Biochemist: What surface does this nanobody cover on its target, an HTH cro/C1-type domain-containing protein from Alphaproteobacteria?

The target sequence is: MVAANPDPIDVHVGSRVRLRRTLLGMSQEKLGDALGLTFQQIQKYERGANRIGSSRLFKLSQILDVPVSFFFDDMPESVEFANRGMSDSPAEPFEADQLSKRETLELVRAYYRIEQPKVRKRMFELVKSIAQNED

The starting nanobody is: QVQLQESGGGLVQAGGSLRLSCVASGRTRGIPVMVWFRQAPGKERKFVAAIDSVAKLYAESVKGRFTISRDNAKNTVHLQMNSLKPEDTAVYYCHSQADRGSPQYWGKGTQVTVSS

A model of the two together, with the target as the first chain:
Amino acid sequence: MVAANPDPIDVHVGSRVRLRRTLLGMSQEKLGDALGLTFQQIQKYERGANRIGSSRLFKLSQILDVPVSFFFDDMPESVEFANRGMSDSPAEPFEADQLSKRETLELVRAYYRIEQPKVRKRMFELVKSIAQNED
Amino acid sequence: QVQLQESGGGLVQAGGSLRLSCVASGRTRGIPVMVWFRQAPGKERKFVAAIDSVAKLYAESVKGRFTISRDNAKNTVHLQMNSLKPEDTAVYYCHSQADRGSPQYWGKGTQVTVSS
């Protein structure tokens, strides 16, 4: 079985659900009943194994009597850093003067003179590929 | 059956610190949510802090002053209380509840007294 690699934000949100539910003296079964879900589905949410969709999260906020923001409060820096880097390694700081260089302006102009979006995309991918090889 | 035992209470001057401990014994398999409550004389029990394996929750009145932590190897939860104020005077109770709802467990409590 391929193990899920849960999103750290989903793990944090699930933990906040568990803490608030517990503070209210509510069982996983009672919370499940309020949502039309089994207690096993609630367990998966609380572990972060299943992502909670936005409509379900809103219903949770109503049932648990907290604003939706409660579920994202007090997120540790490690969770925030892991989420920000989910797609890749932390990038080098972007230098603001790169945007003001004449070369940058001319590159952007040339890029958008290419009228066909498919051709622009191929050029973009080529630039990325060359840059990754120089890595 | 889980048994909870608090310790670390006492008398301390305002501005001081105390560290409370709650040791869980018995069938502690599966790490439950652990909660600290406090009760001042003639008042209802009030939430102080809670911890599970991932996250922590604090009452607004103690945020920044109290820190909850957990030592899973010893089945112990700690409450580090800094910058204590006379309004922190209360009996502090450790509480645990299984995710399936029952049973619930309470410790006997430990007295914290903060003198001005």

Structural biologist: It covers an arginine-rich helix, the following loop and parts of nearby helices. Target L19, L23 and F70 offer hydrophobic surface beside the positive charges of R16, R18 and R21. Numbering is sequential along each chain, not by an antibody scheme. All structures and outcomes here are computed, with none measured experimentally.

Biochemist: The first round changes the binder's D to K at position 52, D to R at 99 and R to F at 100. What do the originals touch?

Structural biologist: D52 in CDR2 contacts target S15, R18 and L19. In CDR3, D99 forms salt bridges with target R18 and R21, and R100 with target E29. The predicted loss is large, and no reliable pose emerges. Putting positive charges opposite arginines probably causes repulsion.

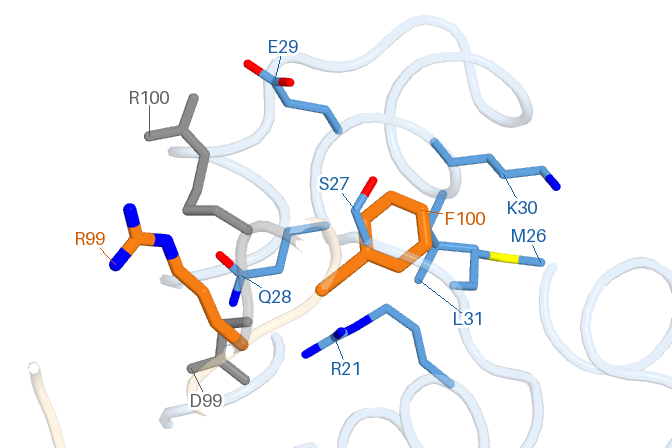
D to R at 99 and R to F at 100, overlaid on the earlier pose, with old side chains gray, new ones orange and target residues including R21 and E29 blue. These views use one predicted model apiece and draw its polar contacts as dashes; the text follows the consensus of the predictions, so the two can differ.

Biochemist: What about P to Y at position 32, K to T at 56 and Q to I at 97?

Structural biologist: P32 in CDR1 grazes target R18, K56 hydrogen-bonds through its backbone to target R16, and Q97 brushes target T22, G25 and M26. This comes out behind in the prediction. Y32 and I97 rest against target R18 and T22 respectively, and T56 keeps the bond. However, binder A55 loses its backbone bond to target S15, which may outweigh the added packing.

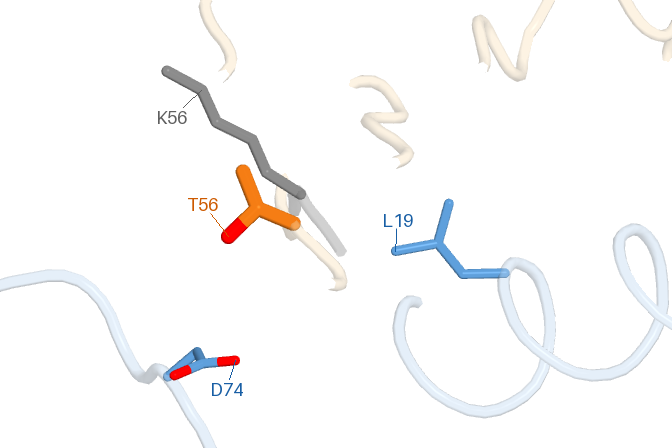
K to T at 56, with target L19 and D74.

Biochemist: And A to F at position 50, K to W at 56 and G to N at 101?

Structural biologist: A50 and G101 lightly touch target L19 and S27 respectively, while K56 has that backbone bond. The variant is much less likely to bind, by the model, and cannot be placed with confidence. The large rings may crowd the interface.

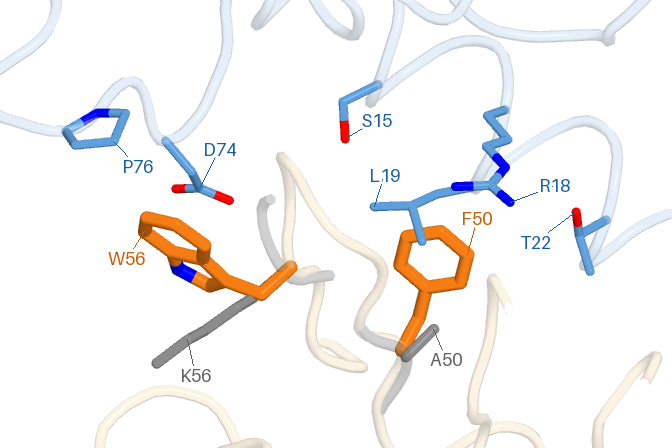
A to F at 50 and K to W at 56, overlaid on the earlier pose, with target L19, T22 and D74.

Biochemist: How does R to K at position 100 fare, with S to G at 102?

Structural biologist: R100 lies against target E29 and F39, and S102 has no lasting contact. Predicted binding is about unchanged, so the start remains the running best. K100 keeps the contact with target F39 without the salt bridge, suggesting that the bridge is dispensable.

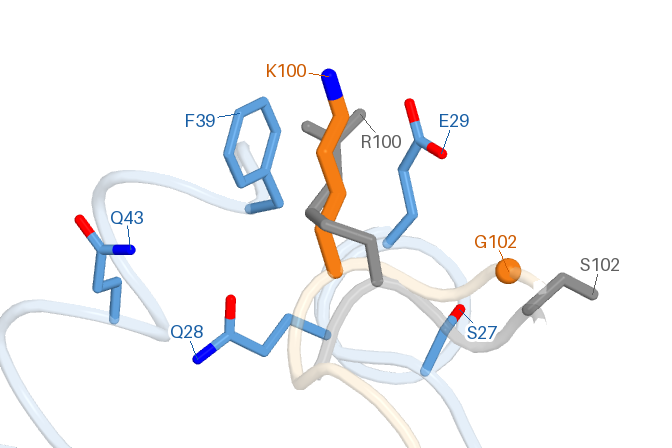
R to K at 100 and S to G at 102, with target E29 and F39.

Biochemist: What of A to Y at position 55 and R to M at 100?

Structural biologist: A55 bonds through its backbone to target S15, and R100 pairs with target E29. These changes are predicted to impair binding severely. Without a dependable pose, the contacts offer no explanation, though tyrosine may be too bulky here.

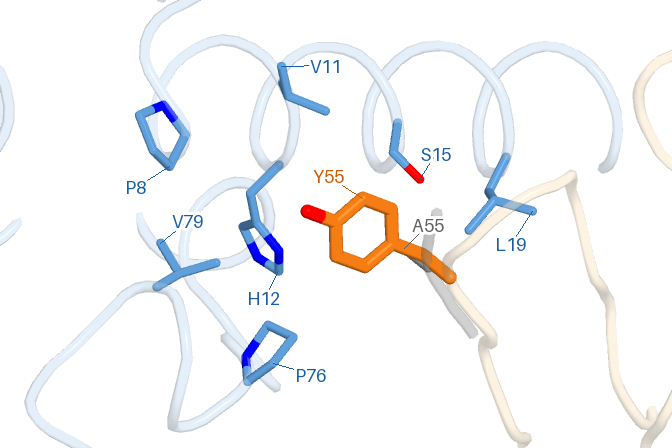
A to Y at 55, with target H12, S15 and L19.

Biochemist: Then D to H at position 52, L to E at 57 and D to R at 99?

Structural biologist: Both aspartates pair with target R18, and L57 in CDR2 leans on target F70. The design falls far behind in the prediction, with no settled pose. It plausibly sacrifices both charge pairing and a hydrophobic contact.

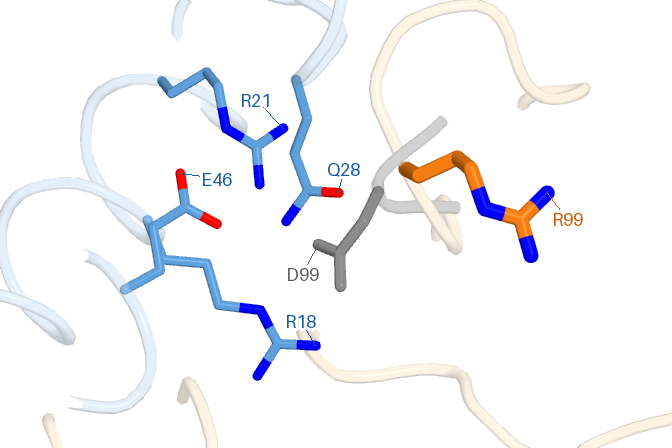
D to R at 99, overlaid on the earlier pose, with target R18, R21, Q28 and E46.

Biochemist: What about A to S at position 55, A to D at 98 and R to K at 100?

Structural biologist: A55 has its backbone bond to target S15, A98 has no steady partner, and R100 meets target E29 and F39. This is a predicted gain and becomes the running best. S55 hydrogen-bonds to target S15, D98 stays free, and K100 only skims target S27. Binder V35 replaces binder F37 against target L23. The serine hydroxyl may help, but its effect is not isolated.

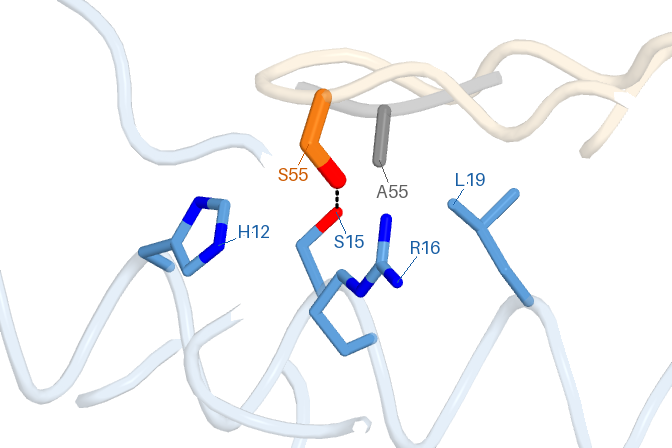
A to S at 55, with target H12, S15 and R16.

Biochemist: From there, K to R at position 56, D to Y at 99 and G to S at 101?

Structural biologist: K56 bonds to target R16, D99 bridges target R18 and R21, and G101 brushes target S27. A large predicted loss follows. R56 and S101 keep the old contacts. Y99 still touches target Q28 but lacks the salt bridges, which is the likeliest cause.

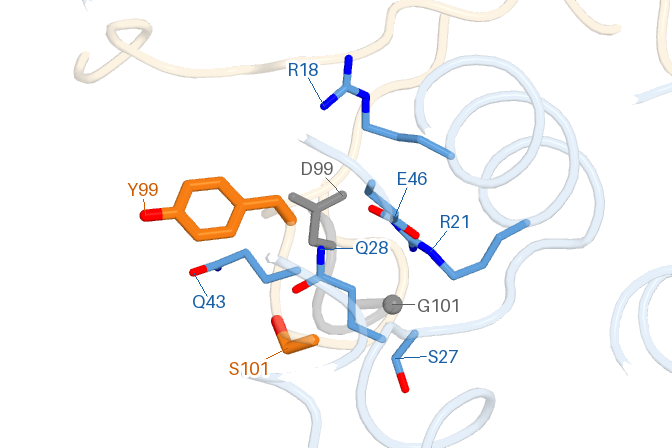
D to Y at 99 and G to S at 101, with target R18, R21, S27 and Q28.

Biochemist: And S to Q at position 55, with S to G at 102?

Structural biologist: S55 bonds to target S15, while S102 has no steady contact. The pair is predicted to improve binding and is carried forward. The longer Q55 hydrogen-bonds to target H12, S15 and R16, although binder V54 and K56 lose contacts. G102 stays free, but K100 gains backbone bonds with target Q28 and E29, and binder Q97 bonds to the backbone of target M26. Either glutamine's reach or a more flexible CDR3 could contribute.

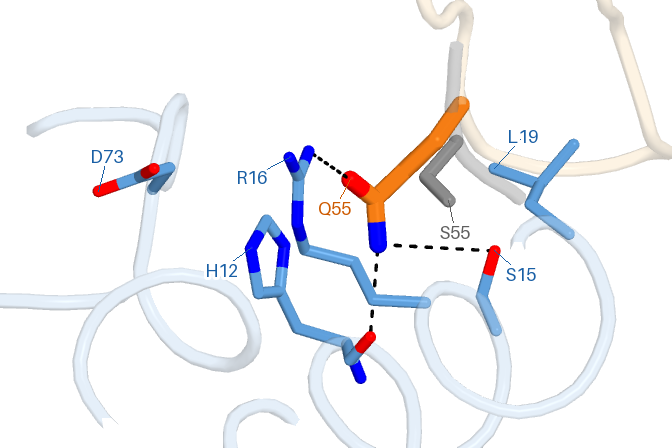
S to Q at 55, with target H12, S15 and R16.

Biochemist: How about P to F at position 32, V to P at 35 and K to Q at 56?

Structural biologist: All make glancing contacts here: P32 with target R18, V35 with target T22, and K56 with target R16 and D74. By the model, this variant is far less likely to bind, and its pose is uncertain. Proline may disturb the strand that carries position 35.

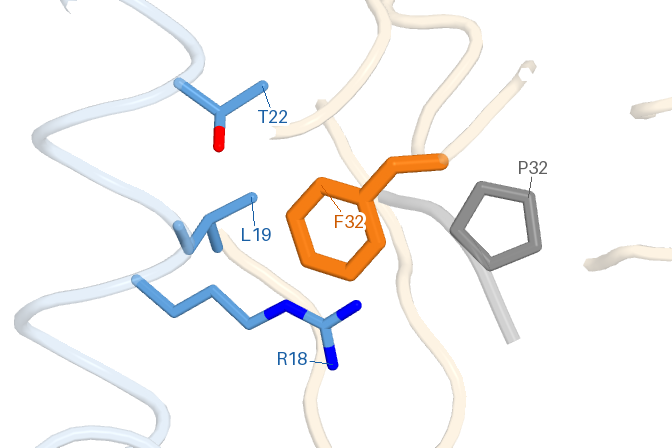
P to F at 32, with target R18, L19 and T22.

Biochemist: What happens with V to L at position 54, L to I at 57 and D to E at 99?

Structural biologist: V54 grazes target S15, L57 sits against target L19 and F70, and D99 holds target R18, R21 and Q28. The prediction puts this far behind, with no trustworthy pose. Charge and hydrophobic character are preserved, so length or branching probably matters at one or more of these positions.

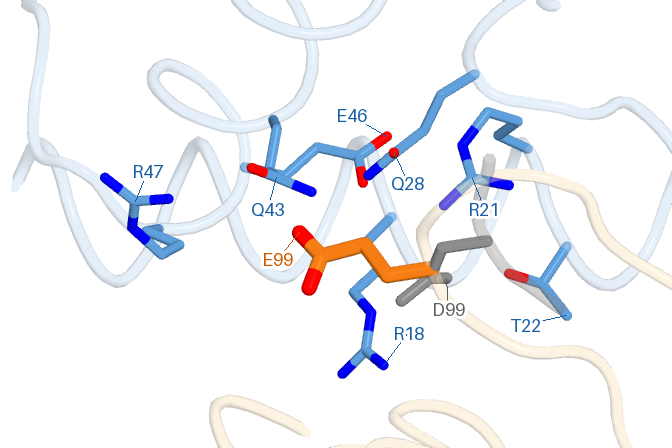
D to E at 99, overlaid on the earlier pose, with target R18, R21 and Q28.

Biochemist: And P to N at position 32, Q to S at 55 and G to S at 101?

Structural biologist: P32 skims target R18, Q55 bonds to target H12, S15 and R16, and G101 brushes target S27 and E29. This comes out ahead in the prediction and is the new running best. N32 settles against target R18, S55 bonds only to target S15, and S101 remains peripheral. Target R18 trades its salt bridge with binder D99 for one with D52, and binder V54 regains its packing. That rearrangement may offset glutamine's lost bonds.

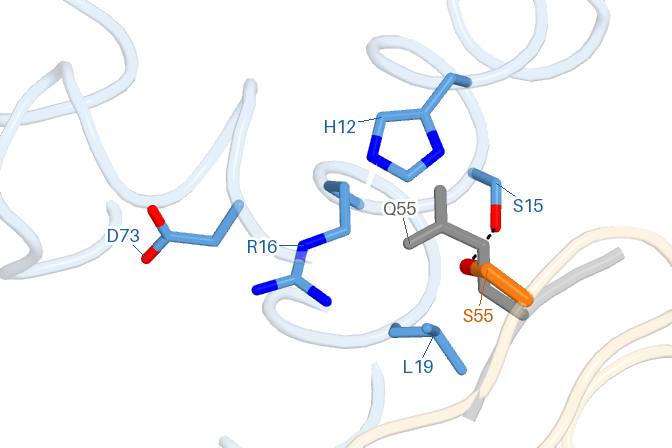
Q to S at 55, with target H12, S15 and R16.

Biochemist: What about R to E at position 29, I to F at 51 and Q to K at 104?

Structural biologist: Binder R29 has no stable contact, I51 grazes target L19, and Q104 hydrogen-bonds to the backbone of target G25. The prediction is about level, and the running best stays. K104 keeps that bond and adds packing. Positions 29 and 51 remain marginal, which may explain their tolerance.

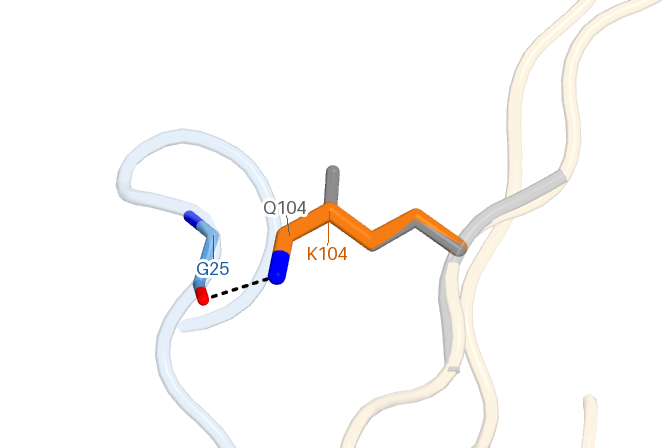
Q to K at 104, with target G25.

Biochemist: And Q to K at position 104 with S to G at 53?

Structural biologist: Q104 has that same bond, and S53 lightly touches target R18. Predicted binding hardly moves, so neither change is kept. K104 again bonds to target G25, suggesting that either side chain can serve. G53 has no steady contact, while binder D52 loses its bond to target S15 and V54 its packing. The contacts do not explain why this costs so little.

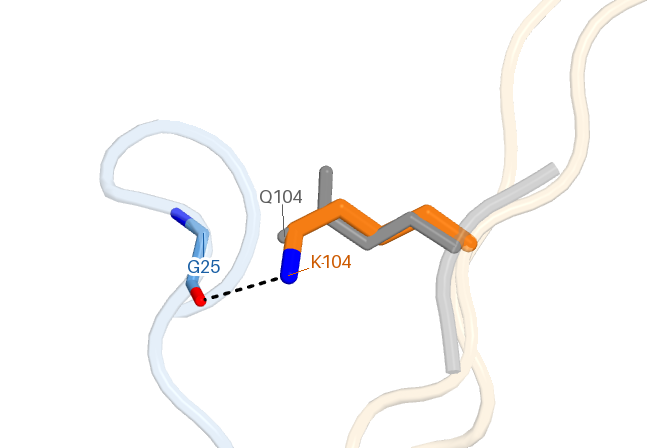
Q to K at 104, shown beside target G25.

Biochemist: How do V to I at position 33, V to T at 35 and A to S at 50 fare?

Structural biologist: V33 nestles against target R18, L19 and T22, V35 meets target L23, and A50 skims both leucines. The round is predicted to impair binding greatly. I33 keeps its contacts and S50 still grazes target L19, but T35 loses target L23, which binder F37 picks up. Binder Q104 also loses its bond. Hydroxyl groups probably suit this hydrophobic patch poorly.

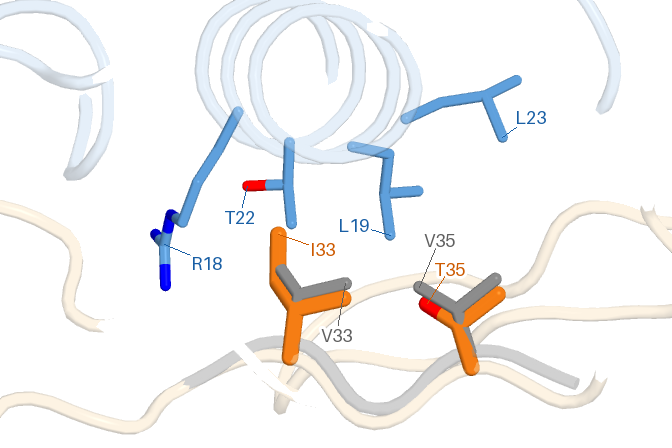
V to I at 33 and V to T at 35, with target R18, L19, T22 and L23.

Biochemist: What of V to M at position 54, L to Q at 57 and D to R at 99?

Structural biologist: V54 rests on target V11 and S15, L57 on target F70, and D99 pairs with target R21. The predicted loss is large, with no convincing pose. Charge repulsion and poorer hydrophobic packing are both plausible.

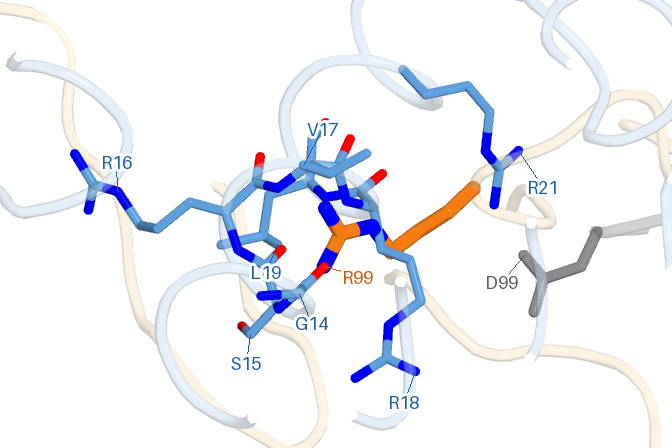
D to R at 99, overlaid on the earlier pose, with target R18 and R21.

Biochemist: Which design is best overall?

Structural biologist: The one from round twelve, which has a confidently modelled interface and is far ahead of the start in the prediction. It carries P to N at position 32, A to S at 55, A to D at 98, R to K at 100, G to S at 101 and S to G at 102.

Its sequence is: QVQLQESGGGLVQAGGSLRLSCVASGRTRGINVMVWFRQAPGKERKFVAAIDSVSKLYAESVKGRFTISRDNAKNTVHLQMNSLKPEDTAVYYCHSQDDKSGPQYWGKGTQVTVSS

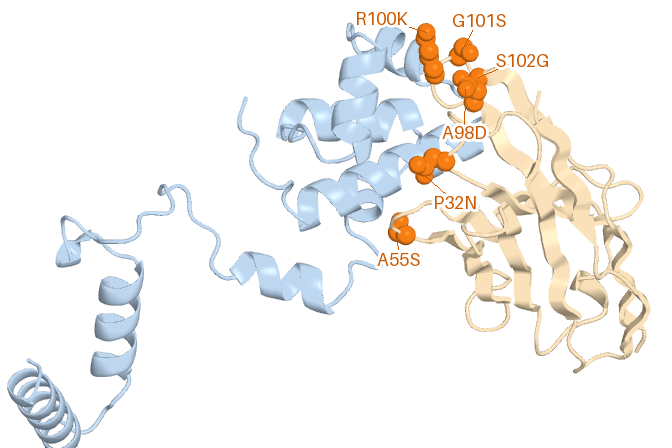
The whole final complex, with the target pale blue, the binder pale orange and side chains that differ from the start as orange spheres.

Biochemist: So what does this target want from a binder?

Structural biologist: The predictions favor aspartates at binder positions 52 and 99, facing target R18 and R21. Around them they favor hydrophobic side chains: V33, V35 and F47 over target L19 and L23, V54 on target V11, and L57 on target F70. Polar residues complete the fit, with asparagine at 32, serine or glutamine at 55, and hydrogen-bond donors at 97 and 104 for the target loop's backbone. Position 100 accepts lysine or arginine.

They disfavor positive charge at 52 or 99, and even glutamate at 99 appears only in a losing design. So do aromatic rings at 32, 50 or 55, proline or threonine at 35, and every replacement tried at 54, 56 and 57. Because the changes come in groups, each of these preferences remains an inference.